The target was a ribonuclease III domain-containing protein from [Mycoplasma] cavipharyngis; the sequence used may represent one domain of it. Enzymes of the ribonuclease III family cut double-stranded RNA.

Target sequence: MNVTQKLRNFLNNLGLHHPNNLNYYLQAITHSSYTNEINSNYPSYDRLEFLGDDLVKKIISEHLFRLPNNLSEGDMSENMNKLIQESLIAKFAREIKLDQQILVGKSIQSLSYKTLSHCFKALIAAIYLDQKGEDFVRELINKTLLTRI

The site lay on a surface built from helices and the loops between them. Its helical residues were Thr4, Leu22, Asn23, Leu26, Tyr34, Thr35 and Ile38, and its loop residues were Asn2, Asn20, Asn21, Thr30, Asn39, Ser40, Asn41, Tyr42, Pro43 and Leu103. It therefore offered a greasy, partly aromatic patch (Leu22, Leu26, Tyr34, Tyr42, Leu103) bordered by many polar, uncharged groups, chiefly asparagines.

The binder was a nanobody, a single antibody domain that reaches its target mainly through three variable loops, CDR1 to CDR3. Residues in both chains are numbered sequentially along the sequences shown.

Starting binder sequence: QVQLVESGGGLVQAGGSLRLSCAASRRTFGIYAMAWFRQAPGKEREFVAKIIWLDGSTTYGDSVKGRFTISRDKGKNTVYLQMDSLKPEDTAVYYCAADVTGRDGTGPEDYDYWGQGTQVTVSS

Folding the sequences together gives this model.
């Protein structure tokens, strides 16, 4: 099964049945160790992760703000910090089987919390760009990170 | 938008060689694959070769396998087609194409952007 078909299957299992641009997702699963080992200038997930970090925080902020329990700013900040911890994001990356998709260099024997967390955020950005909006991104964050509150 | 600019076409004797270039201009995102197609008068566009940008893996049409080599400049979005052992039946307009959405195919419908083409004429 080639990389594109594997990506389509992964996205379908997430409930994303109509991807428009698989190249966003290929970029999202590409770690720089992979491209470095094959001497490729194909982009790694780093720029997507940058965008995805802001998207995750924005969506969590909105959710916390709208909770009926009237959280203080301090409580919102404390909840945000817990929800964006690399270990928690990495846990959900594994639960959605994102760890099975990441392209890493052959020297990488195990995936760190940082790598998994960054790839998850890159996936969020890829979905946002591909689907031209936040709807599916919110669904995914609701099913994963926001289950912890 | 991606703009594709081909160069290197011309007239060459049978048995000779020619090298085509295609530069992709302006991008905010990576290209998934680049390809060459060709079209002889009265014929449909025929797949020649493609290269997947991530890993450099290549695919060739049966009629050119062993004679043509597609490659890329690892530091740029530029693709090359080295054409060796040219035959009169290789005479065609050669088009560069880019797949930016990951269709990963060999049909013209699988490519998003096209160059204007460059003529290759192989004389006997």
């Amino acid at each position: 099964m080639n990389v594109t078909q594997k990506l389509r299957n992964f996205l379908n299992n997430l409930g994303l049945h109509h991807p428009n641009n698989l190249n966003y997702y290929l970029q999202a699963i590409t770690h720089s160790s992979y491209t470095n080992e094959i001497n490729s200038n194909y982009p790694s997930y780093d720029r997507l992760e940058f965008l995805g970090d802001d998207l995750v925080k924005k969506i969590i902020s909105e959710h916390l703000f709208r909770l009926p329990n009237n959280l203080s700013e301090g409580d919102m900040s404390e909840n945000m910090n817990k929800l964006i911890q690399e270990s928690l994001i990495a846990k959900f990356a594994r639960e959605i089987k994102l760890d099975q998709q990441i392209l890493v260099g052959k020297s990488i024997q195990s995936l760190s919390y940082k790598t998994l967390s960054h790839c998850f955020k890159a996936l969020i950005a890829a979905i946002y760009l591909d689907q031209k909006g936040e709807d599916f991104v919110r669904e995914l964050i609701n099913k994963t990170l926001l289950t912890r509150i | 938008q991606v703009q594709l600019v081909e160069s290197g076409g011309g007239l060459v004797q049978a048995g000779g060689s020619l090298r085509l270039s295609c530069a992709a201009s302006r991008r905010t995102f990576g290209i998934y694959a680049m390809a060459w197609f060709r079209q002889a008068p009265g014929k449909e566009r025929e797949f020649v070769a493609k290269i997947i940008w991530l890993d450099g893996s290549t695919t060739y049409g049966d009629s050119v396998k062993g004679r043509f080599t597609i490659s890329r400049d690892k530091g740029k979005n530029t693709v090359y087609l080295q054409m060796d052992s040219l035959k009169p039946e290789d005479t065609a307009v050669y088009y560069c194409a880019a797949d930016v959405t990951g269709r990963d195919g060999t049909g013209p419908e699988d490519y998003d952007y096209w160059g204007q083409g460059t003529q290759v004429t192989v004389s006997s």

In the starting model, CDR1 of the binder placed Phe29 against target Tyr24, hydrogen-bonded the backbone of Gly30 to target Asn23, and set Tyr32 against target Asn23 and Leu26 with a hydrogen bond to target Thr4. In CDR2, Trp53 hydrogen-bonded to target Asn41 and lay on target Tyr42, while Leu54 sat among target Leu26, Tyr34 and Tyr42, its backbone bonded to target Ser40. Framework residue Lys74 rested on target Asn39 and made a backbone hydrogen bond to target Asn41. In CDR3, Thr101 touched target Asn21 and paired backbone to backbone with target Leu22.

The structures and the effects on binding were all computed, sensible estimates from a prediction model rather than laboratory results. Each trial altered the baseline, meaning the best design up to that point, and a change was kept only if predicted binding improved.

The first trial made the change Arg103→Asn in CDR3 of the binder. Arg103 had no lasting contact with the target. Predicted binding was essentially unchanged, and the baseline was kept. The new Asn103 came only marginally near target Arg8. Giving up the long, charged side chain probably cost little because it had not been engaged with the target.

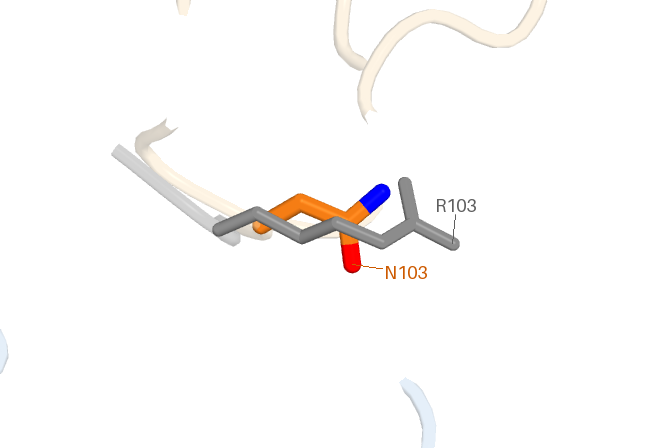
Binder change Arg103→Asn, with the old side chain in gray and the new one in orange; no target residue is close enough to be drawn. Throughout, dashed lines are the polar contacts of just the one model drawn; the text follows the consensus of the predictions, so the two can differ.

The next trial combined two CDR1 changes, Thr28→Gly and Ile31→Ser. Thr28 had made slight contact with target Arg47, and Ile31 with target Asn23 and Tyr42. The pair was predicted to bind far more weakly, so neither change was carried forward. The model could not place this variant reliably, which leaves no new contacts to compare. Both changes removed side-chain bulk from CDR1, a possible cause, but the trial cannot say which mattered more.

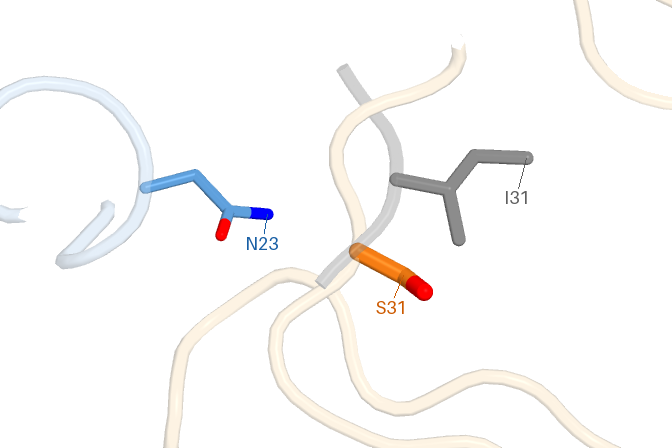
Binder change Ile31→Ser, shown near target Asn23.

Then came Tyr32→Phe, which removes a single hydroxyl group from a CDR1 side chain. Tyr32 had hydrogen-bonded to target Thr4 and rested on target Asn23 and Leu26. Predicted binding was stronger, and the Phe32 design became the baseline. The ring kept its contacts with Asn23 and Leu26. Binder Asp104 now hydrogen-bonded to target Thr4 and lay against it, while Phe29 lost its contact with target Tyr24. The hydroxyl was apparently dispensable, perhaps because Asp104 took over the polar contact with Thr4 while the aromatic ring stayed on the greasy surface.

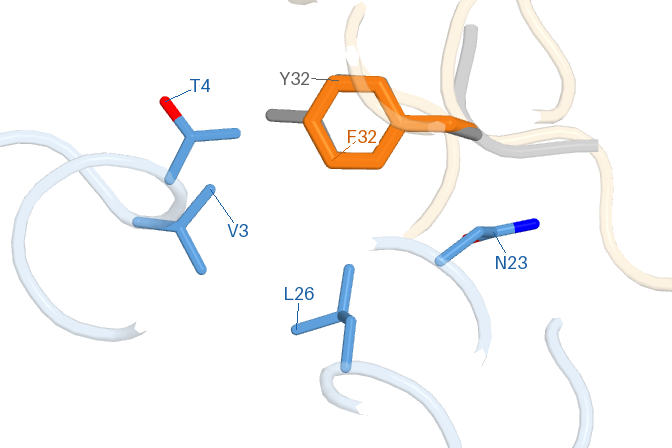
Binder change Tyr32→Phe, shown with target Val3, Thr4, Asn23 and Leu26.

Two changes followed together: Ile31→Trp in CDR1 and Trp53→Ser in CDR2. Ile31 had only grazed target Asn23 and Tyr42, whereas Trp53 had hydrogen-bonded to target Asn41 and covered target Tyr42. The double variant was predicted to bind more tightly than the baseline and replaced it. Trp31 still made only slight contact with Asn23 and Tyr42. Ser53 stayed against Tyr42 and gained a backbone hydrogen bond to target Ser40. Nearby, binder Phe29 and Lys74 both came to rest on target Asn41; Lys74 kept a backbone hydrogen bond to that residue in altered form, and binder Asn77 lost its own bond to it. The smaller residue at 53 may have let the loop sit closer to the target, but the pair was tested as a unit and the credit cannot be divided.

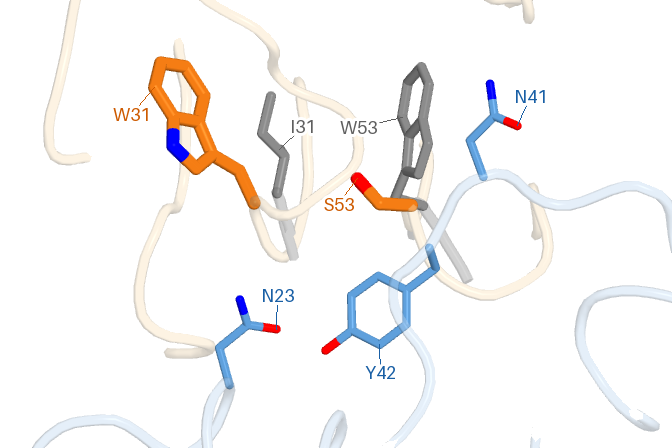
Binder changes Ile31→Trp and Trp53→Ser, shown with target Asn23, Asn41 and Tyr42.

Asp104→Tyr in CDR3 was tried next. Asp104 had been hydrogen-bonded to target Thr4 and lay against it. Predicted binding was far weaker, and Asp104 was retained. The variant had no dependable placement, so its contacts are unknown. A likely factor is the loss of a compact, charged side chain that had suited the polar Thr4, in exchange for a bulky aromatic one.

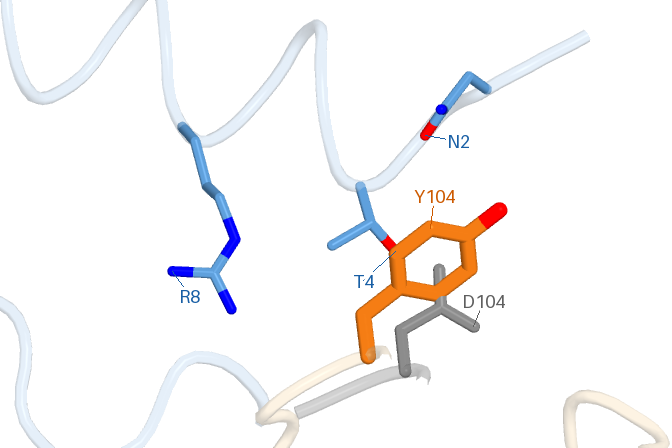
Binder change Asp104→Tyr, shown with target Asn2, Thr4 and Arg8.

The trial after that changed Ser53→Thr in CDR2, adding one methyl group. Ser53 had rested on target Tyr42 and bonded through its backbone to target Ser40. The variant was predicted to bind more weakly, and the baseline stood. Thr53 nevertheless kept both interactions, so the contacts do not explain the loss.

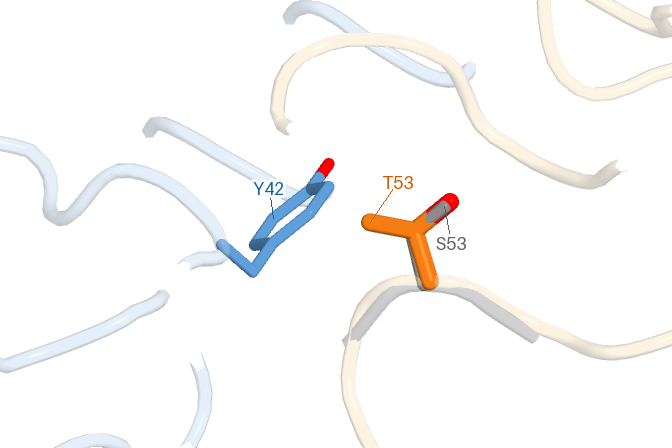
Binder change Ser53→Thr, shown with target Tyr42.

Two changes were then made at once: Phe32→Tyr, restoring the starting residue in CDR1, and Gly102→Lys in CDR3. Phe32 had covered target Thr4, Asn23 and Leu26; Gly102 had lightly approached target Thr4, Leu22 and Asn23. The combination was predicted to bind far more weakly and was dropped. No trustworthy arrangement of it at the site was obtained. A long, charged lysine beside greasy Leu22 is a plausible burden, but the tyrosine changed at the same time, so the blame remains shared.

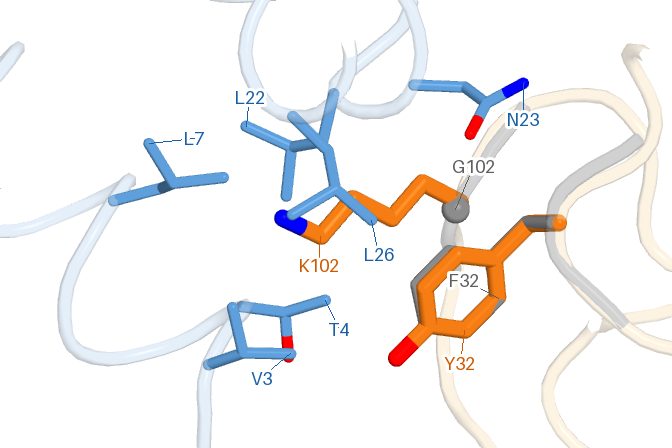
Binder changes Phe32→Tyr and Gly102→Lys, laid onto the earlier design's pose, with target Val3, Thr4, Leu7, Leu22, Asn23 and Leu26.

Leu54→Met in CDR2 exchanged one greasy side chain for another. Leu54 had lain among target Leu26, Tyr34 and Tyr42, with its backbone bonded to target Ser40. Predicted binding was weaker, and leucine stayed in the baseline. Met54 preserved all of those interactions and even added contact with target Leu103. The contact pattern therefore gives no reason for the drop; it shows only that more contacts need not mean a better prediction.

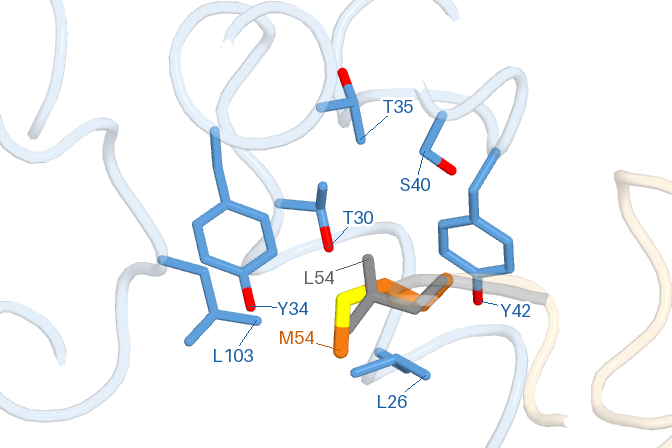
Binder change Leu54→Met, shown with target Leu26, Thr30, Tyr34, Thr35, Ser40, Tyr42 and Leu103.

The same position was altered again in a pair, Leu54→Ala in CDR2 with Gly102→Tyr in CDR3. Leu54 held the contacts just described, and Gly102 sat lightly near target Thr4, Leu22 and Asn23. Predicted binding was far weaker, and both original residues were kept. The model gave no reliable position for the variant. Alanine is too small to fill leucine's place among Leu26, Tyr34 and Tyr42, which probably contributed, though the bulky Tyr102 may have done harm as well.

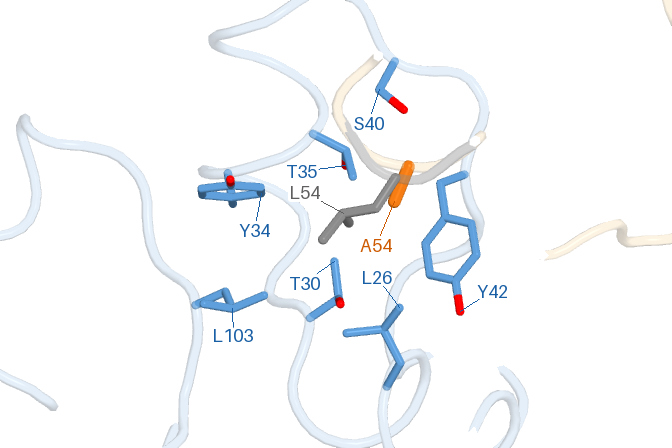
Binder changes Leu54→Ala and Gly102→Tyr, laid onto the earlier design's pose, with target Leu26, Thr30, Tyr34, Thr35, Ser40, Tyr42 and Leu103.

Asp104→Gly returned to the CDR3 position that hydrogen-bonded to target Thr4, this time removing the side chain altogether. The variant was predicted to bind more weakly than the baseline, which was left as it was. Gly104 made only faint contact with Thr4, and the hydrogen bond was gone. That loss is the simplest explanation, since glycine has no side chain with which to replace the acid.

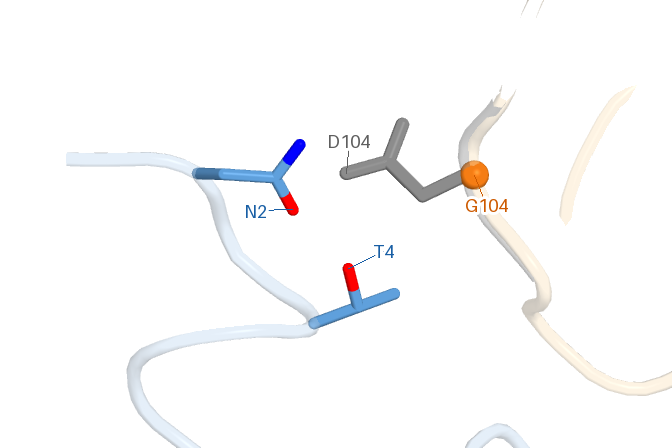
Binder change Asp104→Gly, shown with target Asn2 and Thr4.

Ser53→Asn put a larger polar side chain in CDR2, where Ser53 had rested on target Tyr42 and bonded through its backbone to target Ser40. Predicted binding was about level with the baseline, and serine was kept. Asn53 had only weak contact with Ser40 and Tyr42, and the backbone hydrogen bond was no longer present. Why this thinner set of contacts carried no predicted cost is not clear from the model.

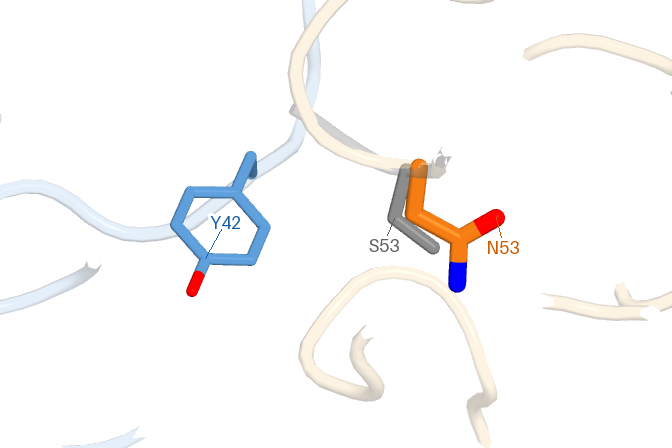
Binder change Ser53→Asn, shown with target Tyr42.

In CDR1, Gly30→Asp added an acidic side chain at a residue whose backbone hydrogen-bonded to target Asn23. Predicted binding was stronger, and Asp30 entered the baseline. The backbone bond to Asn23 remained. Around it, the side chain of binder Arg27 formed a hydrogen bond to the backbone of target Asn41, and binder Phe29 moved onto target Tyr42. No new target contact appeared for Asp30 itself, so its benefit was perhaps indirect, through these neighbors.

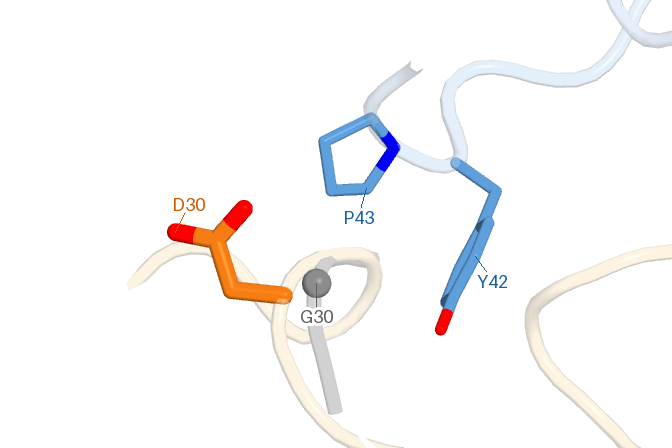
Binder change Gly30→Asp, shown with target Tyr42 and Pro43.

Phe29→Asn replaced an aromatic CDR1 residue with a polar one. Phe29 had lain on target Asn41 and Tyr42. Predicted binding was practically the same, and phenylalanine was kept. Asn29 still rested on Asn41 and used its side chain to hydrogen-bond to that residue's backbone; binder Asp30 also reached target Pro43. In return, the contact with Tyr42 and the bond from Arg27 to Asn41 disappeared. The new polar interaction may roughly have offset what was lost.

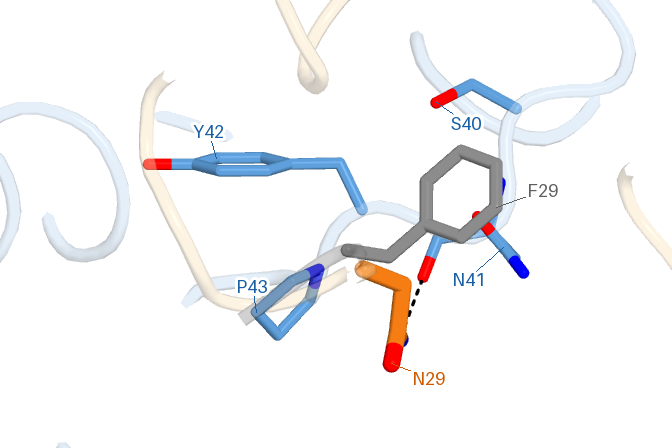
Binder change Phe29→Asn, shown with target Ser40, Asn41, Tyr42 and Pro43.

Gly102→Ala tested a minimal side chain in CDR3, where Gly102 had only skimmed target Thr4 and Leu22. No real difference in predicted binding resulted, and glycine remained. Ala102 settled against target Leu22 and Asn23. Elsewhere, binder Phe29 lost target Tyr42, Phe32 lost target Asn23, and Thr101 lost a backbone pairing with Asn23. The small greasy contact was probably balanced by these losses.

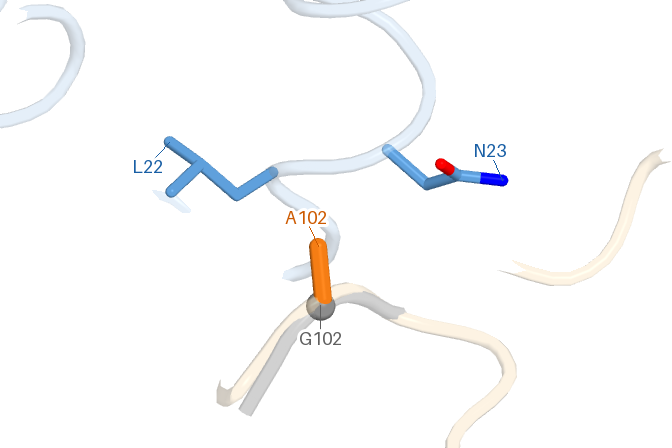
Binder change Gly102→Ala, shown with target Leu22 and Asn23.

Trp31→Ile restored the starting residue at CDR1 position 31. Trp31 had made only slight contact with target Asn23 and Tyr42. The variant was predicted to bind far more weakly, and tryptophan was retained. Ile31 brushed only Asn23. The backbones of binder Thr101 and Gly102 gained hydrogen bonds to target Arg8, but Arg27 lost its bond to Asn41, Phe32 its contact with Asn23, and Ser53 its backbone bond to Ser40. The large aromatic side chain may thus have helped to hold the surrounding loops in place, despite touching the target so little itself.

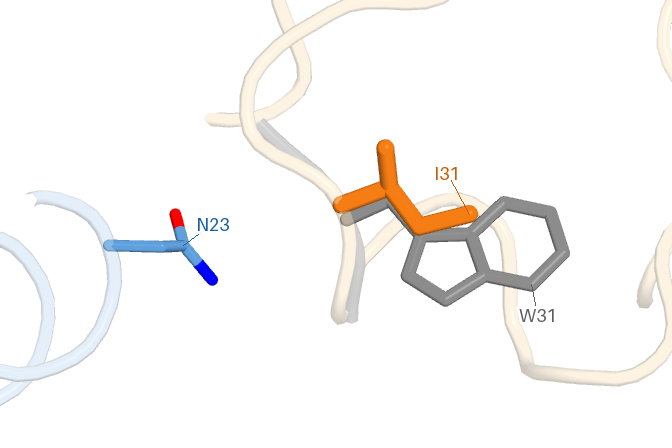
Binder change Trp31→Ile, shown with target Asn23.

The overall best was the baseline reached with Gly30→Asp, which also carried Tyr32→Phe, Ile31→Trp and Trp53→Ser. It was predicted to bind far more strongly than the starting design, and the model was confident of its interface.

Final binder sequence: QVQLVESGGGLVQAGGSLRLSCAASRRTFDWFAMAWFRQAPGKEREFVAKIISLDGSTTYGDSVKGRFTISRDKGKNTVYLQMDSLKPEDTAVYYCAADVTGRDGTGPEDYDYWGQGTQVTVSS

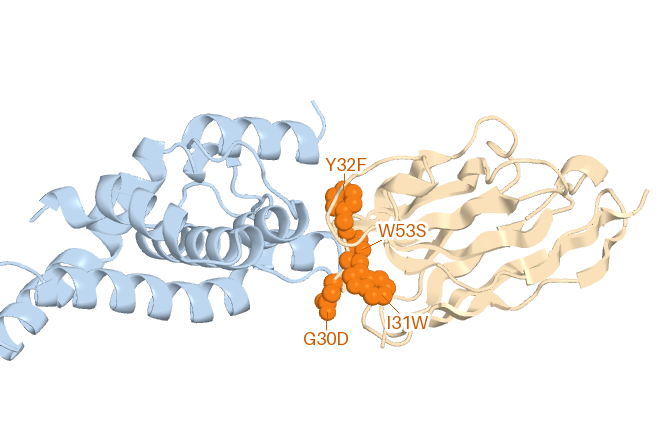
The whole final complex, with the target in pale blue, the binder in pale orange and the side chains that differ from the start as orange spheres.

Taken together, the predictions favor a binder that covers the target's greasy patch and meets its polar rim with small or well-placed polar groups. At the center, position 54 called for leucine among target Leu26, Tyr34 and Tyr42: methionine was predicted to be weaker, and alanine failed in a pair. Position 32 favored phenylalanine over tyrosine against Thr4, Asn23 and Leu26. Position 104 needed its aspartate to hydrogen-bond with Thr4, since neither glycine nor tyrosine served.

Position 31 favored tryptophan over isoleucine in the final setting, probably through its effect on neighboring residues. Aspartate was preferred to glycine at 30. At 53, serine and asparagine were about equal and threonine was weaker; serine's advantage over the original tryptophan was seen only alongside the change at 31. Position 29 accepted either phenylalanine or asparagine near Asn41. Backbone bonds from 30, 53, 54, 74 and 101 completed the modeled interface, so changes that might disturb those loops deserve caution.

The predictions advise against shrinking Leu54, removing the acid at 104 or reducing the bulk at 31. Large or charged residues at 102 are also doubtful: lysine and tyrosine there appeared only in much weaker pairs, whereas alanine was neutral. Position 103 seemed to matter little, at least for arginine and asparagine.